Biochemist: A lone histidine sits on the helical face of our target, an HPt domain-containing protein from Exiguobacterium.

The target sequence is: MPFFNEKKLAELRLIAGGDDVFLQKIGETYIAQFDRKFPELKEAVEAKDAEQTEKLAHLLKGASYSVAADDLADDFELLEKEAETGSVENAAGVLTRIEDCMTGFRKTWLNVFLEKKQ

The starting 68-residue minibinder is: NVPGESPKERIRKIAIAKMFLLALRSMKESGDKKPEQSFEDGIEFFTEFNPAAADHLQKVKVAYLASQ

Modelled complex:
Amino acid sequence: MPFFNEKKLAELRLIAGGDDVFLQKIGETYIAQFDRKFPELKEAVEAKDAEQTEKLAHLLKGASYSVAADDLADDFELLEKEAETGSVENAAGVLTRIEDCMTGFRKTWLNVFLEKKQ
Amino acid sequence: NVPGESPKERIRKIAIAKMFLLALRSMKESGDKKPEQSFEDGIEFFTEFNPAAADHLQKVKVAYLASQ
């Protein structure tokens, strides 16, 4: 499945223990966290604030891993690693890819998390 | 103390901590070297949304760092 690590997604479902309301809340919490922090990250990149870029990218990387969204986590890692060098030179393209991935995540996450096989 | 906490709320609180530990493992596997920062990020976030989960993550943090 796009955006997700299948093995980690299976672990997330085992952690939830069949609690579909909890799985729905996990995804909603991630989206809320993304919606709060991603605008701050974009502002930090625009301001060429590498320290704040690194910090916010690391936070969102961890959040993405917590929902098995490894493709998103990998993109946040790219931002973090460049910012650790003091540079945000390549960040705008990565931010655009993250926005595109997140558009897909918003459409598919509930069906993916609540895998209800007939 | 969590008087009035349902068994389901307790199970979900613990599940949030396990979900966070899955993320920590994923970060370590990708070469991340900032596990204390990750705990700080998670505790800060959950204090606003679920103080009981944040309190539990503080205990998990202590145990995790002691095992390193």

Structural biologist: All the structures and outcomes we discuss come from computation, not measurement.

Biochemist: What does the binder edit A23R do?

Structural biologist: Ala23, in helix 1, rests against the target's Tyr65 and Ser66. The mutant outperforms the start in silico and becomes the incumbent, the design that edits build on. Arginine meets target Gly62 and hydrogen-bonds to Ser66, which may help in this background.

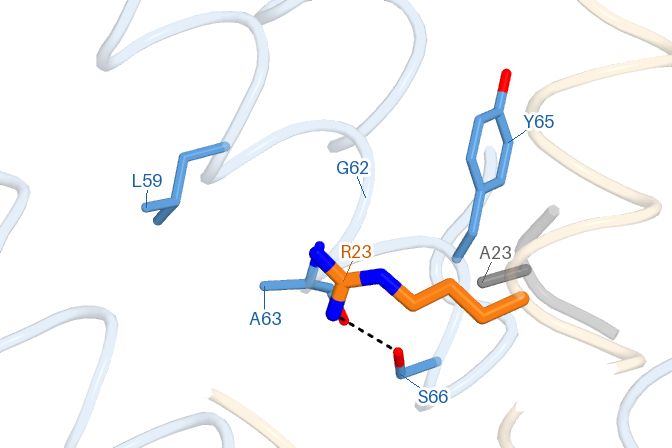
A23R with target Gly62, Tyr65 and Ser66; the old side chain is gray, the new one orange and target residues blue. Here and below, any dashes link polar atoms that lie close in one sampled model; some don't hold up in repeat predictions, and the text doesn't count them.

Biochemist: And S38A with H56Y?

Structural biologist: Binder Ser38 hydrogen-bonds to that histidine, target His58, while binder His56 has no lasting target contact. Predicted affinity is about the same, so the incumbent stays. Ala38 only grazes His58 and Tyr56 finds no partner. A salt bridge from binder Asp32 to target Lys61 may compensate.

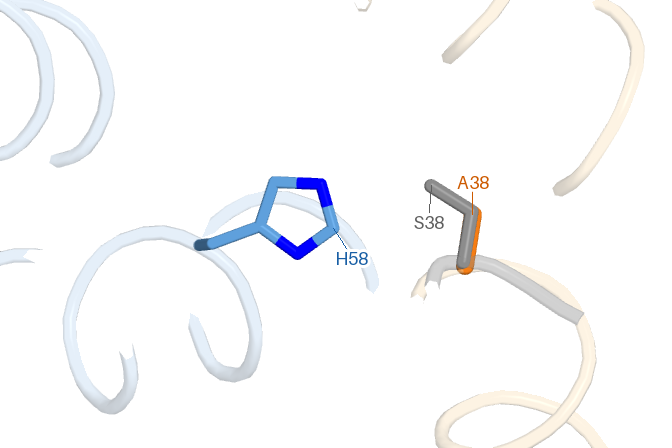
S38A beside target His58.

Biochemist: What about V2S?

Structural biologist: Val2 lies in a loop with no settled hold on the target. The mutant ties in silico. Serine is equally unengaged, which probably explains it.

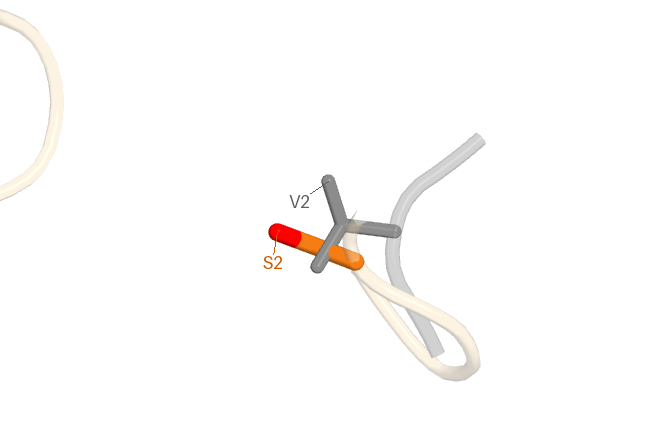
V2S, with no target residue near enough to draw.

Biochemist: How does L22K fare?

Structural biologist: Leu22, in helix 1, leans on target Glu11 and Leu12. Predicted affinity hardly moves. Lysine touches target Ile15 and forms a salt bridge with Glu11, but binder Arg25 loses its own bridge there, so one charge pair seems to replace another.

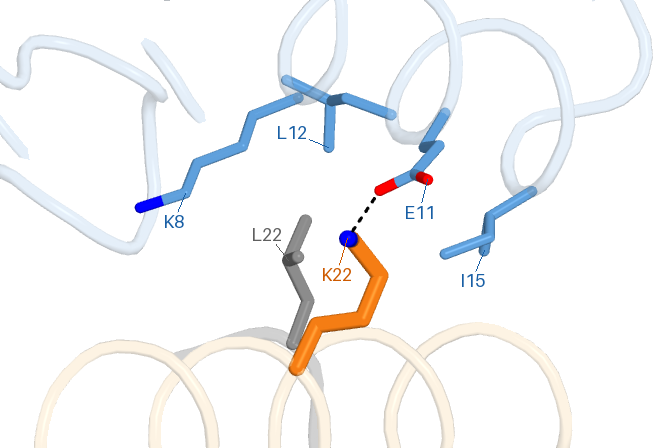
L22K with target Glu11, Leu12 and Ile15.

Biochemist: Suppose M27V and F49V come together?

Structural biologist: Met27 spans target His58, Lys61, Gly62 and Tyr65; Phe49 covers target Phe22, Lys25, Ile26 and Thr29. In silico, the pair matches the incumbent. Val27 keeps only Tyr65, whereas Val49 retains the ring's partners. Gains elsewhere, including a hydrogen bond from binder Arg23 to the Gly62 backbone, may offset the lost packing.

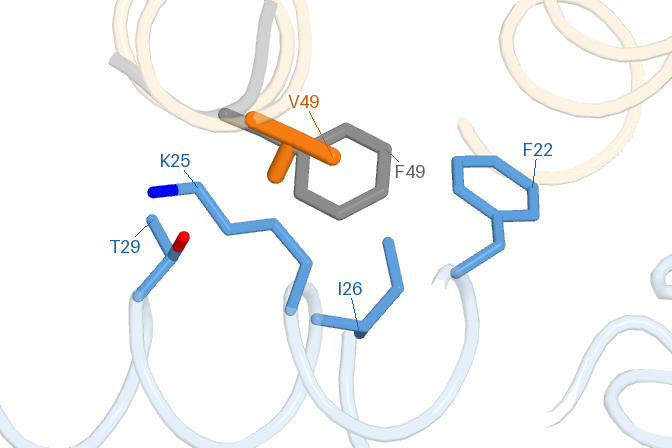
F49V among target Phe22, Lys25, Ile26 and Thr29.

Biochemist: What happens with F45Y?

Structural biologist: Phe45, in helix 2, nestles among target Ile26, Thr29, Tyr30, Ala63 and Ser66. Predicted affinity stays level. Tyrosine trades Ile26 for target Gln33 and hydrogen-bonds to the Tyr30 backbone. Burying a hydroxyl means stripping away water, so the bond may only repay that cost.

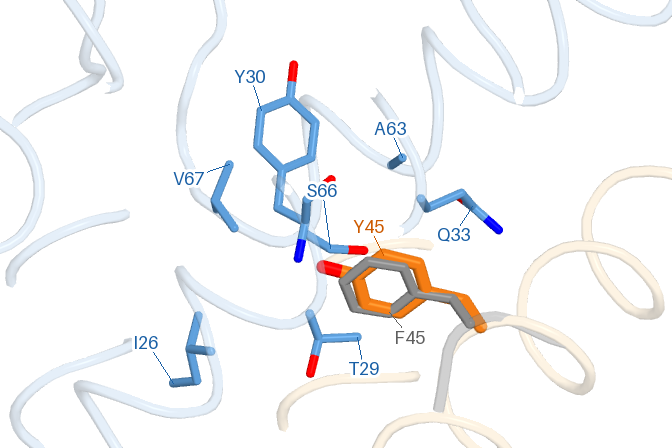
F45Y with target Ile26, Thr29, Tyr30 and Gln33.

Biochemist: And Q37M?

Structural biologist: Gln37, also in helix 2, lies against target His58 and hydrogen-bonds to it. The result is a draw in silico. Methionine keeps the contact without the bond, suggesting that this bond contributes little.

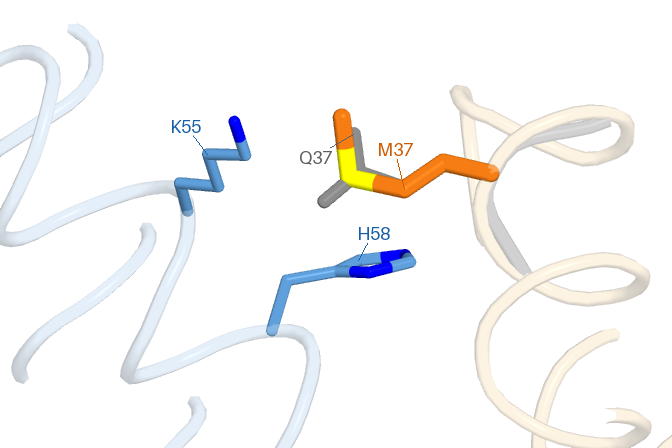
Q37M near target Lys55 and His58.

Biochemist: What if L22K is paired with R23F?

Structural biologist: Leu22 contacts target Glu11 and Leu12, and Arg23 holds target Gly62 and Ser66. This mutant underperforms by a wide margin in silico and is dropped. It cannot be placed reliably on the target, so there are no new contacts to read. Since L22K alone is tolerated, suspicion falls on the rigid phenylalanine ring or on the combination.

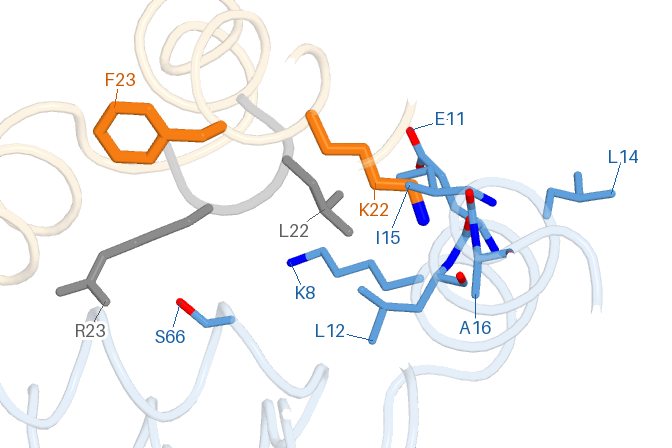
R23F and L22K, laid onto the earlier design's pose, with target Glu11, Leu12, Ile15 and Ser66.

Biochemist: How about A15K?

Structural biologist: Ala15, in helix 1, touches target Phe22. Predicted affinity is essentially unchanged. Lysine adds contacts with target Ile15 and Ala16, including a hydrogen bond to the latter's backbone, but restraining such a flexible chain may cancel the benefit.

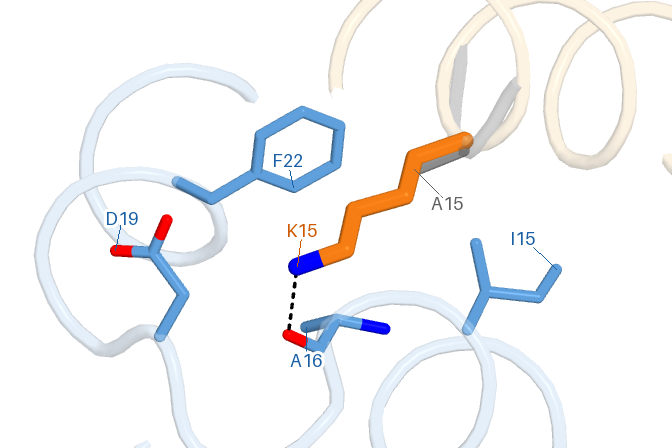
A15K with target Ile15, Ala16, Asp19 and Phe22.

Biochemist: And next door, I16T?

Structural biologist: Ile16 also sits against target Phe22. Predicted affinity is higher, and I16T joins A23R in the incumbent. Threonine itself scarcely reaches the ring. However, binder Arg12 regains a salt bridge to target Asp19, while binder Ala15 and Met19 meet target Ile15 and Ile26, respectively. Perhaps the smaller residue lets its neighbours settle.

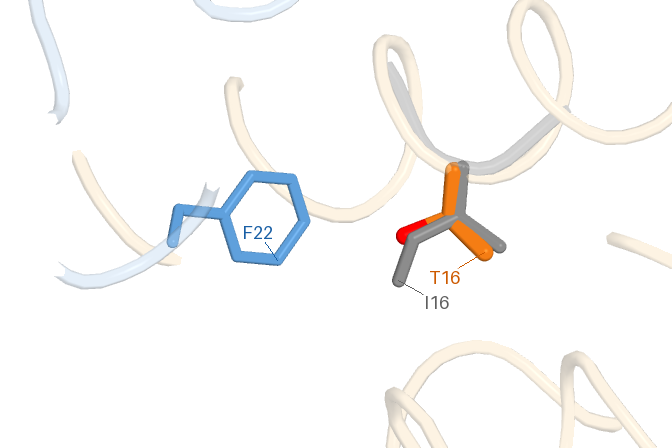
I16T beside target Phe22.

Biochemist: What does the reversal R23A do now?

Structural biologist: Arg23 lies over target Gly62 and Ser66, hydrogen-bonding to the serine. The mutant keeps pace in silico, and the incumbent retains arginine. Alanine still touches Ser66, without the bond. Arginine's earlier advantage therefore seems to depend on context, mattering less once Thr16 is present.

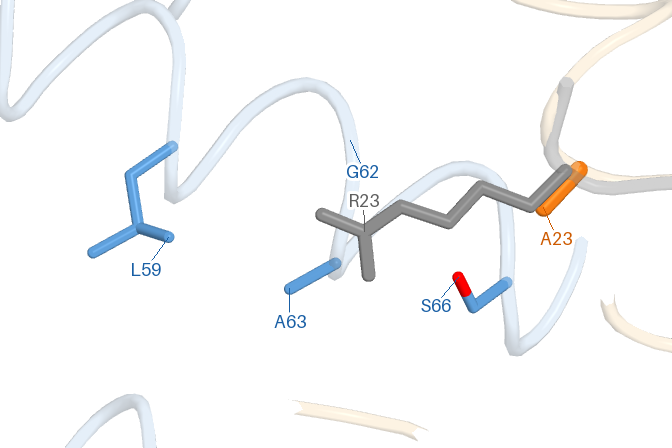
R23A with target Leu59, Gly62, Ala63 and Ser66.

Biochemist: What comes of A17G with F39I?

Structural biologist: Neither Ala17 in helix 1 nor Phe39 in helix 2 consistently touches the target. Together the edits outperform the incumbent in silico, and both are carried forward. The new residues also stay off the target, and the interface even sheds some packing, so contacts don't explain the result. The helices might fit together differently, but neither edit can be credited alone.

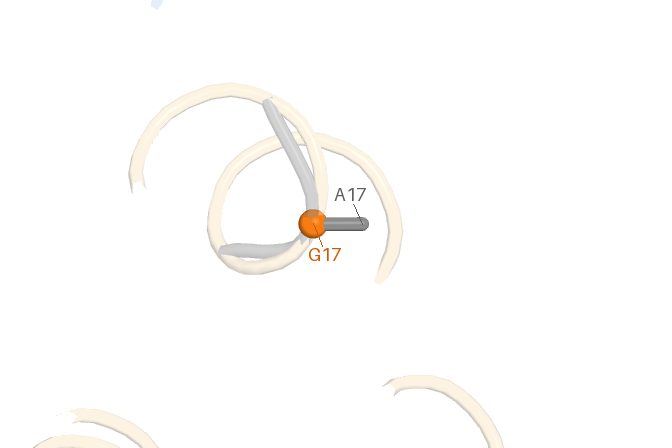
A17G, with no target residue within drawing range.

Biochemist: How does K34Y compare?

Structural biologist: Lys34, in the loop between those helices, rests on target Glu54 and His58 and forms salt bridges with target Glu54 and Glu80. Predicted affinity is far lower, so lysine stays. Tyrosine keeps the packing and hydrogen-bonds to Glu54, but the bridges vanish and the binder shifts, its Met19 leaving target Ile15 and Phe22. This acidic patch probably needs a positive charge to anchor the loop.

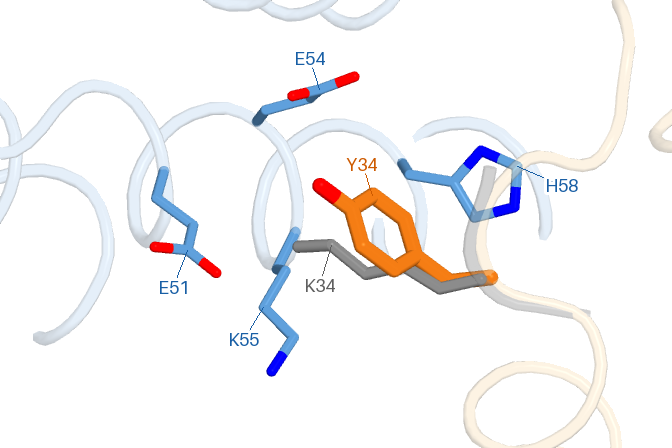
K34Y, with the old binder laid onto the new pose, near target Glu51, Glu54, Lys55 and His58.

Biochemist: And S30V?

Structural biologist: Ser30, late in helix 1, touches target Tyr65. Little separates mutant and incumbent in silico. Valine meets the same ring, so either small side chain appears adequate.

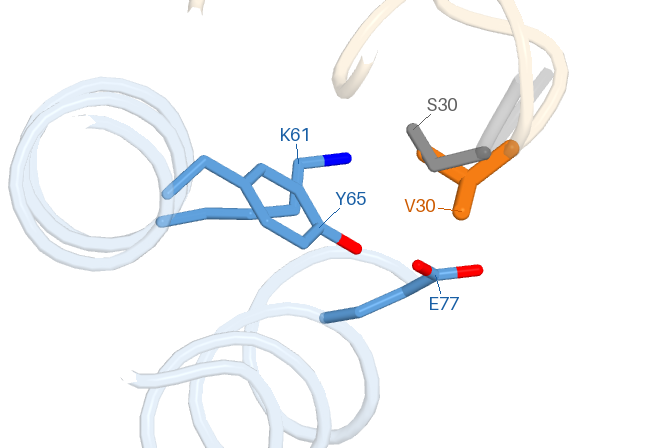
S30V with target Lys61, Tyr65 and Glu77.

Biochemist: What about S26D plus M27L?

Structural biologist: Ser26 hydrogen-bonds to target Lys8 and touches target Tyr65; Met27 still stretches across target His58, Lys61, Gly62 and Tyr65. Predicted affinity holds steady. Aspartate forms a salt bridge with Lys8, and leucine keeps all of methionine's partners except His58. Both may be near-equivalent replacements, or their effects may cancel.

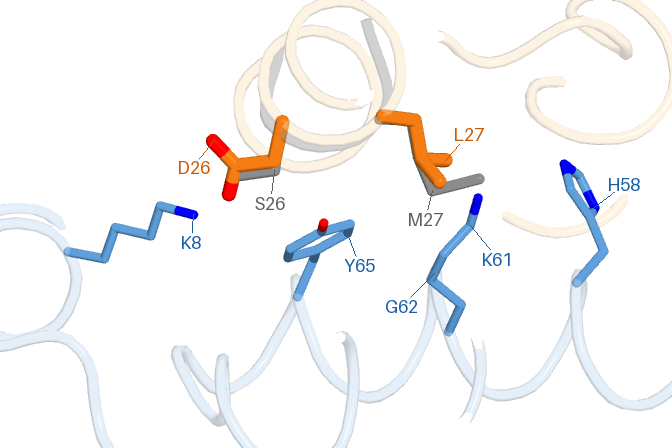
M27L and S26D with target Lys8, His58, Lys61, Gly62 and Tyr65.

Biochemist: And K18G with D41N?

Structural biologist: Lys18 lies along target Ile15, and Asp41 against target Leu59. The mutant performs comparably in silico. Glycine all but loses Ile15, while asparagine keeps Leu59. Neither original charge has a salt bridge to the target, which may be why they can go together.

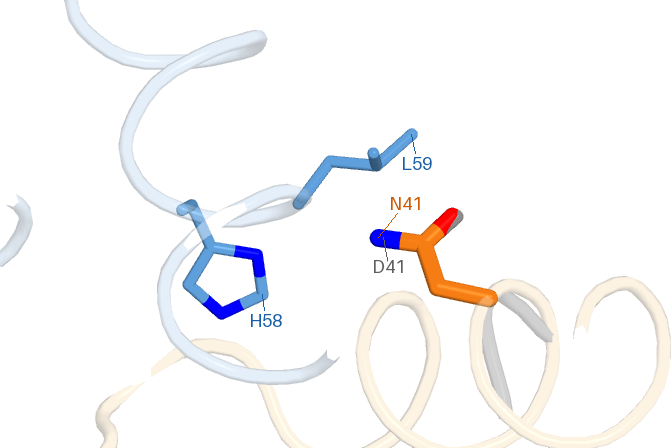
D41N near target His58 and Leu59.

Biochemist: What does S26D do by itself?

Structural biologist: Ser26 again starts with target Lys8 and Tyr65 as partners. There is no appreciable change in predicted affinity. Aspartate keeps both and turns the Lys8 hydrogen bond into a salt bridge, but charged groups are costly to pull from water, so the exchange may be even. That suggests M27L is roughly neutral in the earlier pair too.

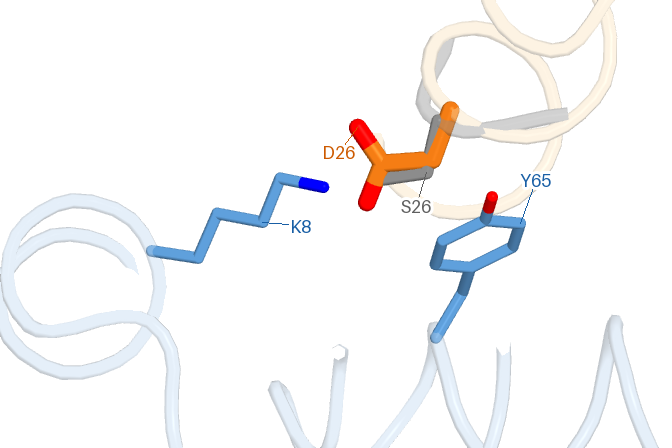
S26D with target Lys8 and Tyr65.

Biochemist: How do R23F and F45L fare together?

Structural biologist: Arg23 touches target Gly62 and bonds to Ser66, while Phe45 fills the space among target Ile26, Thr29, Tyr30, Ala63 and Ser66. In silico the mutant underperforms badly, and the incumbent stands. Phe23 meets Gly62 and Ser66 without a hydrogen bond. Leu45 keeps only Ala63, turning toward target Gln33 and Leu59. Losing that aromatic packing is a plausible cause, but both mutants carrying R23F fare poorly, and neither edit is seen alone.

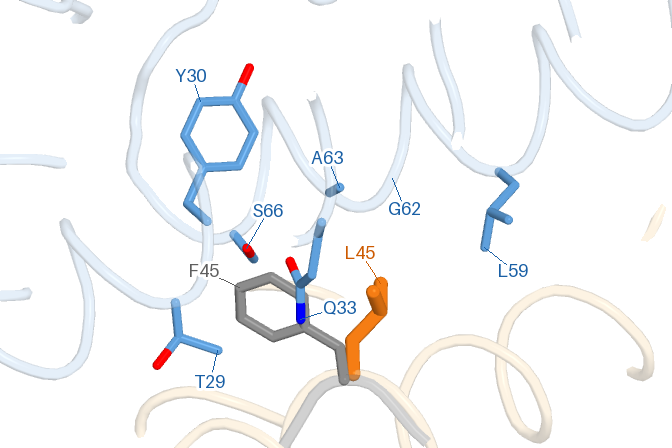
F45L with target Thr29, Tyr30, Gln33, Leu59 and Ala63.

Biochemist: What about M19Y with L22R?

Structural biologist: Met19 contacts target Ile15 and Phe22, and Leu22 target Glu11 and Leu12. Predicted affinity is similar, so neither edit is kept. Tyr19 adds target Leu12 and Ile26, hydrogen-bonding to the Leu12 backbone. Arg22 bridges to Glu11 and bonds to the backbone of target Lys8. Losses elsewhere, such as binder Asn50 leaving Phe22, may balance these gains.

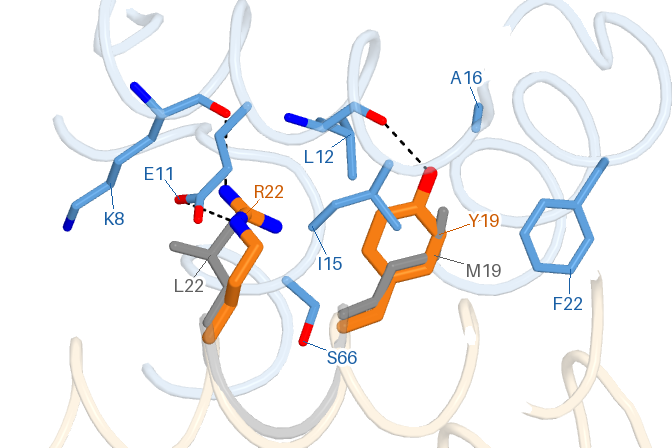
M19Y and L22R with target Lys8, Glu11, Leu12, Ile15 and Phe22.

Biochemist: Which design ranks highest overall?

Structural biologist: The incumbent carrying I16T, A17G, A23R and F39I. Its predicted affinity is far higher than the start's, and its interface is modelled with confidence.

Its sequence is: NVPGESPKERIRKIATGKMFLLRLRSMKESGDKKPEQSIEDGIEFFTEFNPAAADHLQKVKVAYLASQ

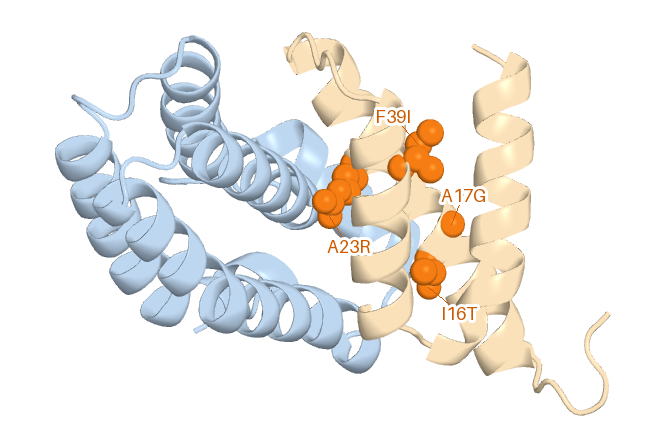
The whole final complex, target pale blue and binder pale orange, with side chains that differ from the start as orange spheres.

Biochemist: So what does this target want from a binder?

Structural biologist: The predictions favor a positive charge at binder position 34, facing target Glu54 and Glu80 beside His58. They also appear to favor an aromatic ring at position 45, either phenylalanine or tyrosine, against target Thr29, Tyr30 and Ala63. The binder's Met19, Phe46 and Phe49 extend the nonpolar cover over target Ile15, Phe22 and Ile26. Around that core, binder Arg12, Arg25 and Glu48 pair with target Asp19, Glu11 and Arg36, though no edit tests them directly.

On the binder's first helix, threonine is preferred to isoleucine at 16, and arginine suits 23, although alanine does as well alongside Thr16. Away from the interface, Gly17 and Ile39 are favored as a pair.

The predictions argue against trading Lys34 for tyrosine and, less certainly, against phenylalanine at 23 or leucine at 45. Extra hydrogen bonds or salt bridges from binder positions 15, 22 and 26 are tolerated, but bring no clear gain in predicted affinity.